Scientist: The target is the transcriptional activator HlyU: MASILSNILSIFTGGGASTTSAEKTGGSTLSAEPQAHGDCTIHATPQREGNQFRLMGRIEKDVNGETLVRNFIRADVFTSADDALESTFRKARQIIDQNGPSLFGDGEKVRQV

The starting nanobody, numbered sequentially like the target, is: QVQLQESGGGSVQAGGSLRLSCVASGSVSGIKLTDWYRQAPGKQRELVAGIDDDDITWYGDFVKGRFTISRDNAKNTVYLQMDSLKPEDTAVYYCAAYKQEPGLPFILYWGHGTQVTVSS

Predicted complex (target, then binder):
């Protein structure tokens, strides 16, 4: 039987150091058919948080053969899935309209708005 | 990496007040939304309040105007002012922050929690 002492020590010494945790969003999101708005595509993906949904989604635009992405999240929370989706699409249209050319003007591949 | 540290918890009599602080450190640029959650023994974690970087706020129905979330950007700190506390508010309170890492969806970072105990 090979010694496992170093594995046991690694497990014990590593456990306390990760007191702050992180988790990816997107695993428990709603989704709906994307909607076009101008030359942008809106993906509404409200984040499930218990029995509620957080306003969350992304806006995409093809620029010179590359898809640029603008992710967004807001404080708004909904108990209805349909309300969360509709509000996310409405917020995305608002973001597109209010930013105009500046939304993708910096050319960043992925950023938040 | 973002690190979140809560403080301001403690014991208080019903009707009293506490103010929780959540200090963010590390790579804090790009935090879009900070929440307070709470978890009482034997219950699921529940969202208490949230504030985004446009200062739009949200509160759980149980708050009923007793709590106020606010933000001080210069200090990378989000506060939860808790007034008119009830025994039902006894829980561990957690700060959580959403930030986008390059090439990823939003990541939700969690603090360690701070105990709030309200005696009748």
């Amino acid at each position: 039987m090979a010694s496992i002492l170093s594995n046991i020590l690694s497990i014990f010494t590593g456990g306390g150091a990760s007191t702050t945790s992180a988790e990816k969003t997107g695993g428990s999101t709603l989704s709906a058919e994307p909607q076009a708005h101008g030359d942008c595509t809106i993906h509404a993906t409200p984040q499930r948080e218990g029995n509620q949904f957080r306003l969350m989604g992304r806006i995409e635009k093809d620029v010179n053969g590359e898809t640029l992405v603008r992710n967004f999240i807001r404080a708004d929370v909904f108990t209805s899935a349909d309300d969360a989706l509709e509000s996310t699409f409405r917020k995305a249209r608002q973001i597109i309209d209010q930013n105009g050319p500046s939304l993708f003007g910096d050319g960043e591949k992925v950023r938040q708005v | 990496q973002v690190q979140l540290q809560e403080s301001g918890g403690g014991s208080v009599q019903a009707g009293g007040s506490l103010r929780l602080s959540c200090v963010a450190s590390g790579s804090v640029s790009g935090i879009k939304l900070t929440d307070w959650y709470r978890q009482a023994p034997g219950k699921q974690r529940e969202l208490v309040a949230g504030i985004d970087d446009d200062d739009i706020t949200w509160y759980g129905d149980f708050v009923k105007g007793r709590f106020t979330i606010s933000r001080d950007n210069a200090k990378n700190t989000v506060y939860l002012q808790m007034d008119s506390l009830k025994p039902e508010d006894t829980a561990v309170y957690y700060c959580a922050a959403y930030k986008q890492e390059p090439g990823l969806p939003f990541i939700l970072y969690w603090g360690h929690g701070t105990q709030v105990t309200v005696s009748s």

Colleague: All structures and outcomes here come from a structural model, so they are plausible predictions that no measurement has confirmed.

Scientist: The first round is W58K, in the binder's CDR2, where tryptophan rests against the target's Gln52, Ala75 and Val77. What happens?

Colleague: It is predicted to boost binding, and becomes the best design so far. Lysine keeps the Ala75 and Val77 contacts, and its charge may suit the target's nearby Asp76.

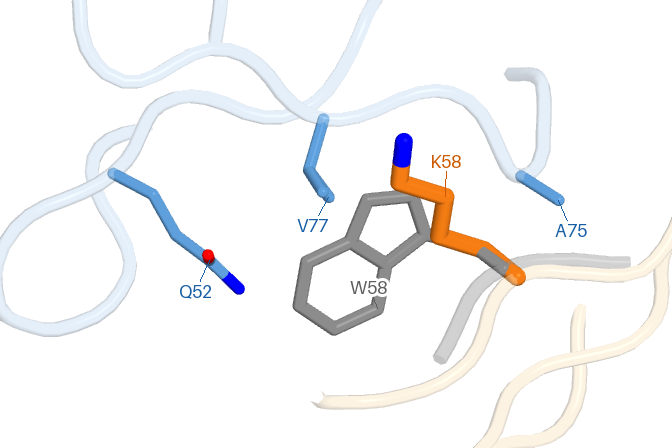
W58K beside target Gln52, Ala75 and Val77, with the old side chain gray, the new one orange and target residues blue. Throughout, dashed lines are the polar contacts of just the one model drawn; the text counts only contacts that most of the models share.

Scientist: What about adding I56K and F106I? Ile56 grazes the target's Ala75. Phe106, in CDR3, hydrogen-bonds through its backbone to Thr25 and contacts Met56, Asn71, Phe72 and Ile73.

Colleague: A large predicted loss, so both are dropped. Lys56 forms a salt bridge with target Asp76, while Ile106 holds Thr25 and Ile73 but loses Met56, Asn71 and Phe72. Thinner packing could contribute, but the two effects can't be separated.

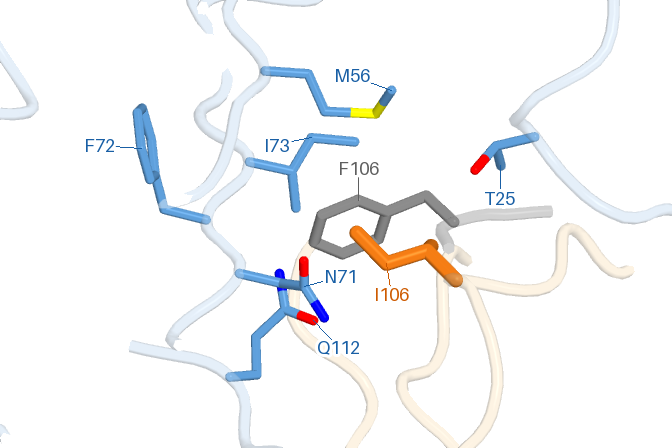
F106I with target Thr25, Met56, Asn71, Phe72, Ile73 and Gln112.

Scientist: And Q100N? That CDR3 glutamine lies against the target's Arg111 and Gln112.

Colleague: It is expected to reduce affinity, so glutamine stays. Asparagine hydrogen-bonds to Gln112 but leaves Arg111, probably because it is one carbon shorter.

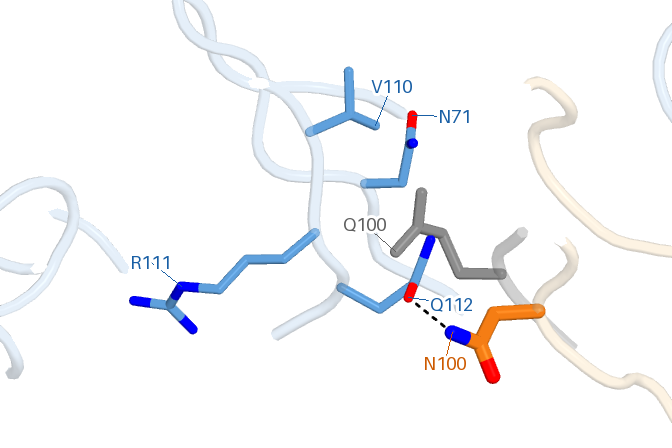
Q100N with target Asn71, Val110, Arg111 and Gln112.

Scientist: How does D52F fare? In CDR2, Asp52 touches target Arg74 and hydrogen-bonds to Ala75's backbone.

Colleague: It is inferior by the score and is discarded. The ring reaches target Ile73, but the hydrogen bond goes, the binder shifts, and its Asp54 loses a salt bridge to Arg74. The ring may be too bulky here.

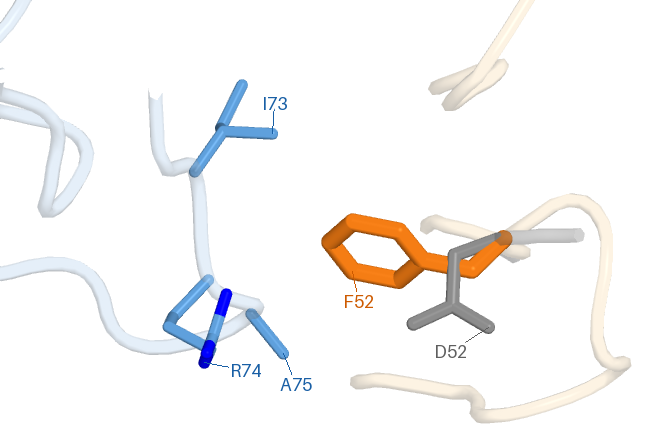
D52F near target Ile73, Arg74 and Ala75, with the old binder overlaid on the new pose.

Scientist: Take L33I with L104E. Leu33, in CDR1, sits against target Arg54, Ile73 and Ala75, while Leu104, in CDR3, only brushes Asn71.

Colleague: Together they are predicted to diminish binding, and neither is kept. Glu104 pairs with target Lys24, but Ile33 trades Ala75 for Arg74, and the binder's Asp52 and Asp54 lose their hold on Arg74. That disruption may outweigh the new charge pair.

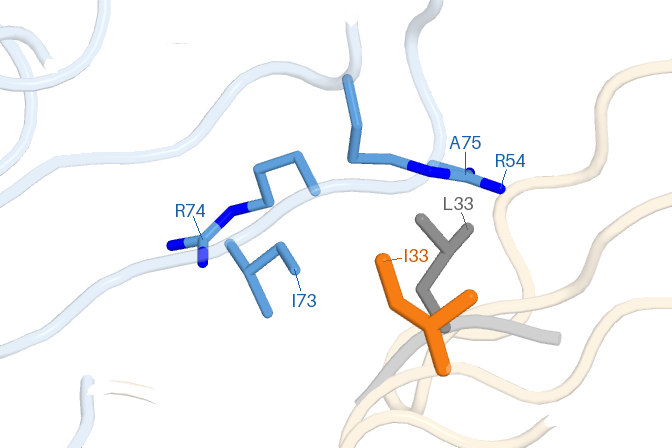
L33I among target Arg54, Ile73, Arg74 and Ala75.

Scientist: What of G50L, D53E and L104F together? Gly50 and Leu104 lightly touch target Ala75 and Asn71, respectively, and Asp53 has no steady partner.

Colleague: A large predicted loss, and all are rejected. The model can't place this binder reliably, so contacts offer no explanation.

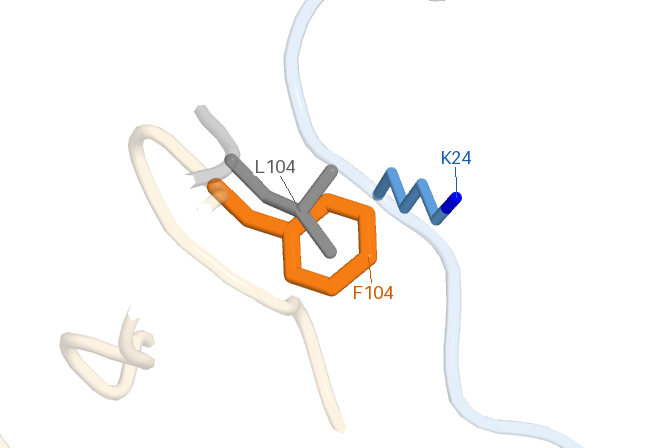
L104F and target Lys24.

Scientist: Next is L108R, in CDR3. Leucine lies along the target's Glu23, their backbones hydrogen-bonded.

Colleague: This is expected to enhance affinity and joins the best design so far. Arginine preserves the backbone bond and adds salt bridges to target Glu23 and Glu49, so a long, positive side chain seems to suit this acidic patch. Elsewhere, the binder's Lys58 now pairs with Asp76.

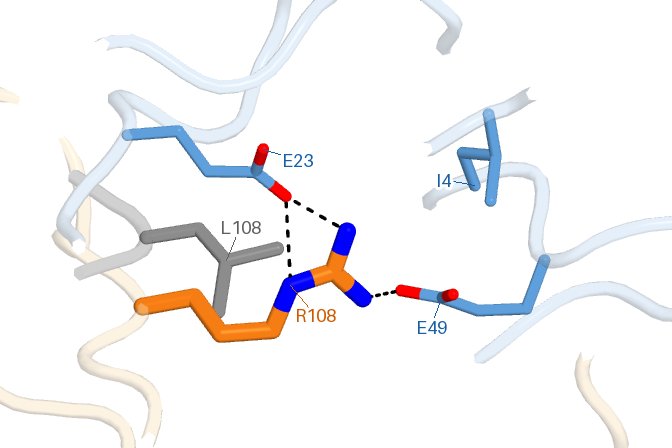
L108R with target Ile4, Glu23 and Glu49.

Scientist: What does I56D do, given isoleucine's faint contact with target Ala75?

Colleague: Predicted binding is essentially unchanged, so it isn't adopted. Aspartate skims target Ala75 and Lys91, while the binder's Lys58 loses its bridge to Asp76. Those effects may cancel.

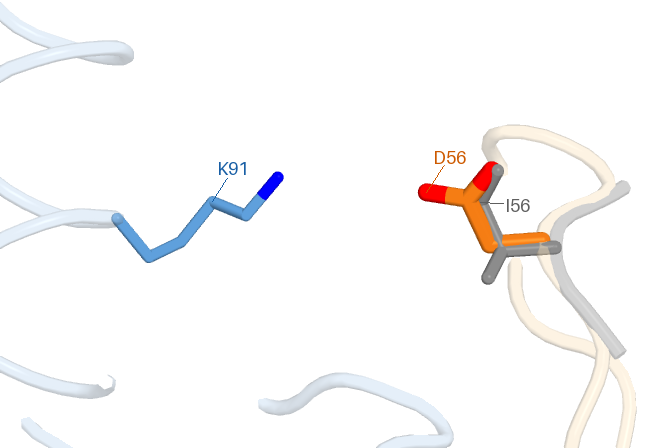
I56D near target Lys91.

Scientist: And P105S? This CDR3 proline leans on the target's Lys24.

Colleague: The two are level by the score, and proline remains. Serine gives up Lys24 for glancing contacts with target Thr25, Met56 and Asn71, suggesting the ring is dispensable.

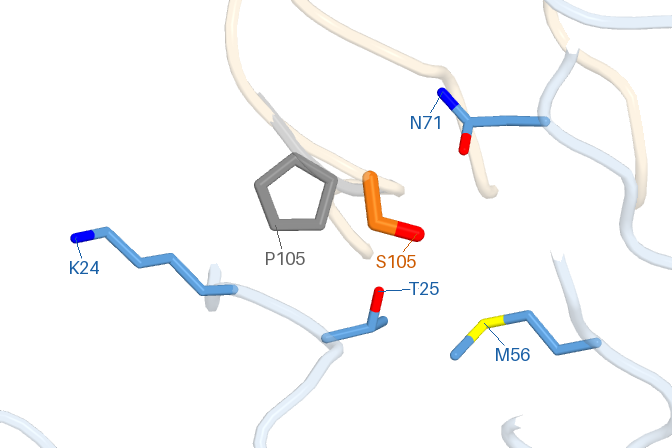
P105S with target Lys24, Thr25, Met56 and Asn71.

Scientist: How about I107K, where isoleucine covers the target's Glu23 and Lys24?

Colleague: That gives a predicted loss and is set aside. Lysine finds no steady partner, the pose moves, and the binder's Phe106 loses its backbone pairing with Thr25. Repulsion from Lys24 and lost nonpolar contact are plausible causes.

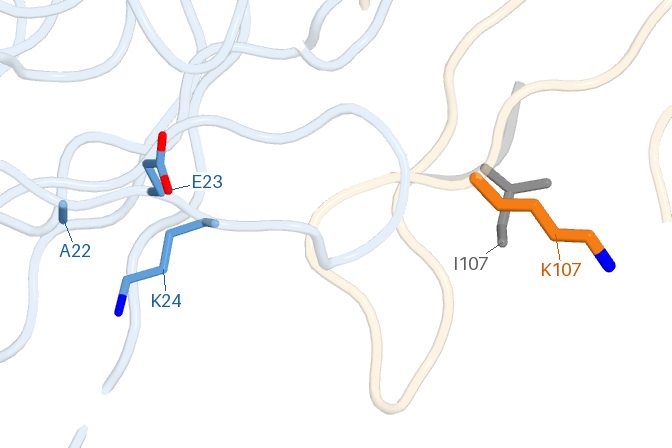
I107K beside target Ala22, Glu23 and Lys24.

Scientist: Now K32M with F106I. Lys32, in CDR1, touches target Gln112, hydrogen-bonds to Val113's backbone and sits near the positive Arg74. Phe106 contacts Thr25, Met56, Gln112 and the strand from Asn71 to Ile73.

Colleague: The pair is superior by the score, and both carry forward. Met32 nestles against target Phe72, Ile73 and Gln112, while Ile106 retains Thr25, Asn71 and Ile73. Methionine may help by removing repulsion and covering Phe72, which isoleucine vacates. That could explain the contrast with F106I's earlier pairing, though neither substitution is isolated.

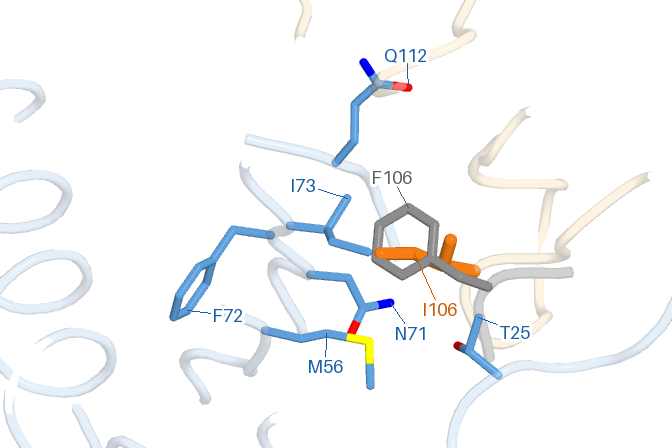
F106I amid target Thr25, Met56, Asn71, Phe72, Ile73 and Gln112.

Scientist: What about D52L? Asp52 contacts target Arg74 and bonds to Ala75's backbone, close to the like-charged Asp76.

Colleague: There is no real predicted change, and aspartate stays. Leucine still touches Arg74 and Ala75. As with phenylalanine, the pose shifts and both the hydrogen bond and binder Asp54's bridge to Arg74 vanish, so those losses alone don't explain phenylalanine's result. New framework contacts and relief from Asp76 may compensate here.

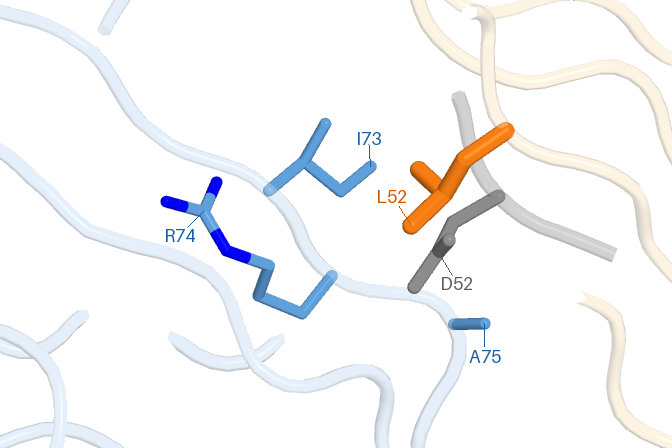
D52L with target Ile73, Arg74 and Ala75.

Scientist: And D35Q, in CDR1, where aspartate forms a salt bridge with target Arg54?

Colleague: Expected affinity holds steady, and it isn't retained. Glutamine only grazes target Arg54 and Glu49. Perhaps the bridge is worth little with the negative Glu49 so close.

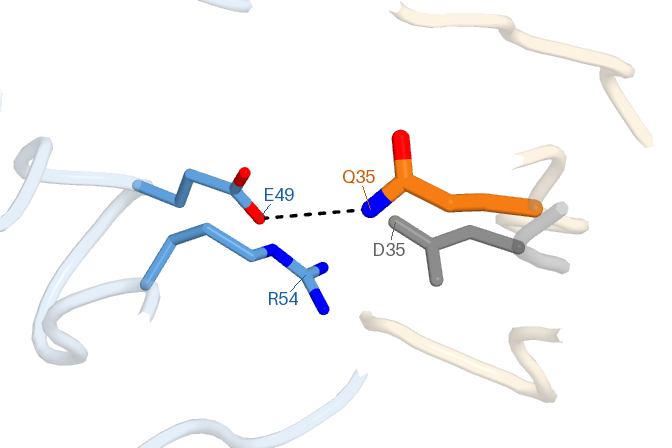
D35Q near target Glu49 and Arg54.

Scientist: Consider M32N, I56D and I106Q. Met32 contacts target Phe72, Ile73 and Gln112; Ile56 brushes Ala75; Ile106 meets Thr25, Asn71 and Ile73.

Colleague: The trio is predicted to diminish binding and is dropped. Asn32 hydrogen-bonds to Gln112 but abandons Phe72 and Ile73, Gln106 loses Asn71, and Asp56 stays peripheral. Since I56D alone is neutral, the likelier cause is putting polar amides by this hydrophobic patch.

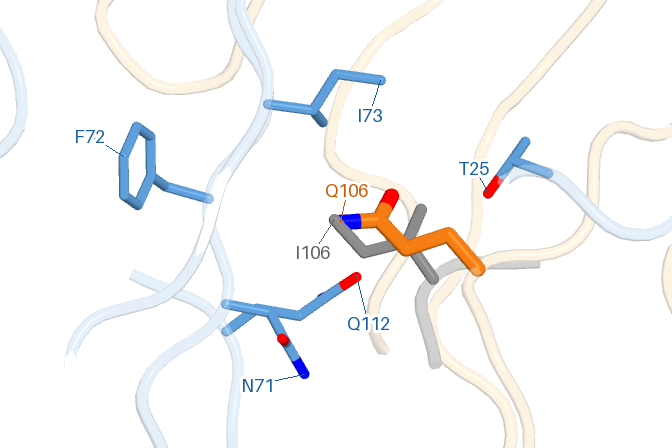
I106Q with target Thr25, Asn71, Phe72, Ile73 and Gln112.

Scientist: What happens with G30R, D53T and I56D? Gly30, in CDR1, just reaches target Gln112, Asp53 has no stable contact, and Ile56 skims Ala75.

Colleague: A predicted gain, and all three enter the best design so far. Arg30 lies against target Gln112, Thr53 brushes Arg74 and Val113, and Asp56 grazes Ala75 and Lys91. The pose shifts, and the binder's Asp54 gains a salt bridge to Lys91. These added contacts may explain it, but no single substitution can take the credit.

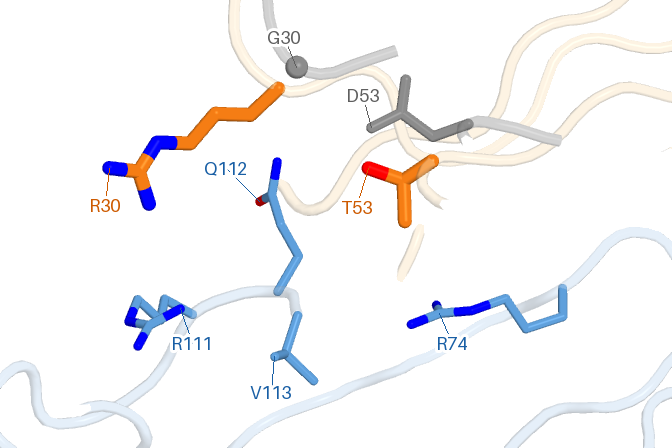
G30R and D53T with target Arg74, Arg111, Gln112 and Val113.

Scientist: And T57I? This CDR2 threonine has only a fleeting contact with target Ala75.

Colleague: Predicted binding hardly moves, so threonine stays. Isoleucine makes equally little contact, probably because the position is peripheral.

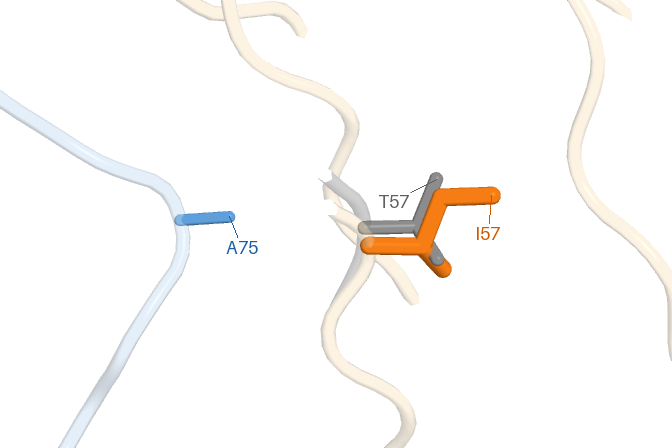
T57I beside target Ala75.

Scientist: Which design is best overall?

Colleague: The one carrying G30R, K32M, D53T, I56D, W58K, F106I and L108R. It is far superior to the start by the score, and its interface is modelled with confidence: QVQLQESGGGSVQAGGSLRLSCVASGSVSRIMLTDWYRQAPGKQRELVAGIDTDDDTKYGDFVKGRFTISRDNAKNTVYLQMDSLKPEDTAVYYCAAYKQEPGLPIIRYWGHGTQVTVSS

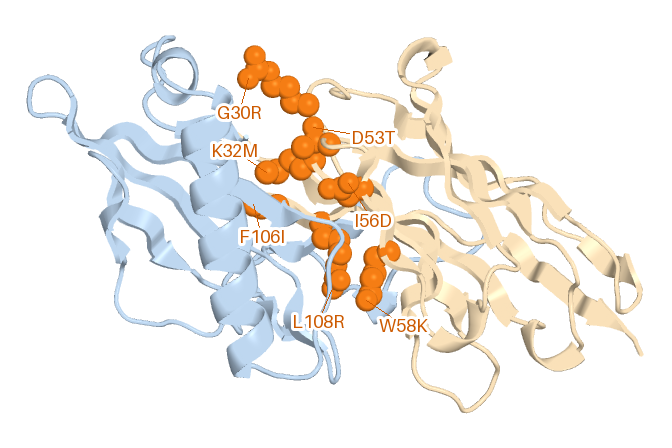
The final complex, with the target pale blue, the binder pale orange and side chains that differ from the start as orange spheres.

Scientist: So what does this target want from a binder?

Colleague: The predictions favor nonpolar side chains at binder positions 32, 33 and 106 around target Phe72 and Ile73, plus backbone hydrogen bonds from binder residues 106, 108 and 110 to target Thr25, Glu23 and Ser21. They favor positive charge where it meets acids: Arg108 by target Glu23 and Glu49, and Lys58 near Asp76. The binder's Asp54 complements target Arg74 and Lys91, its Gln100 has the length to reach Arg111, and its Ile107 covers Glu23 and Lys24.

Binder positions 35, 57 and 105 tolerate the substitutions tried. The predictions argue against an aromatic ring at 52, a shorter amide at 100, lysine at 107 and, less certainly, polar amides at 32 and 106 together.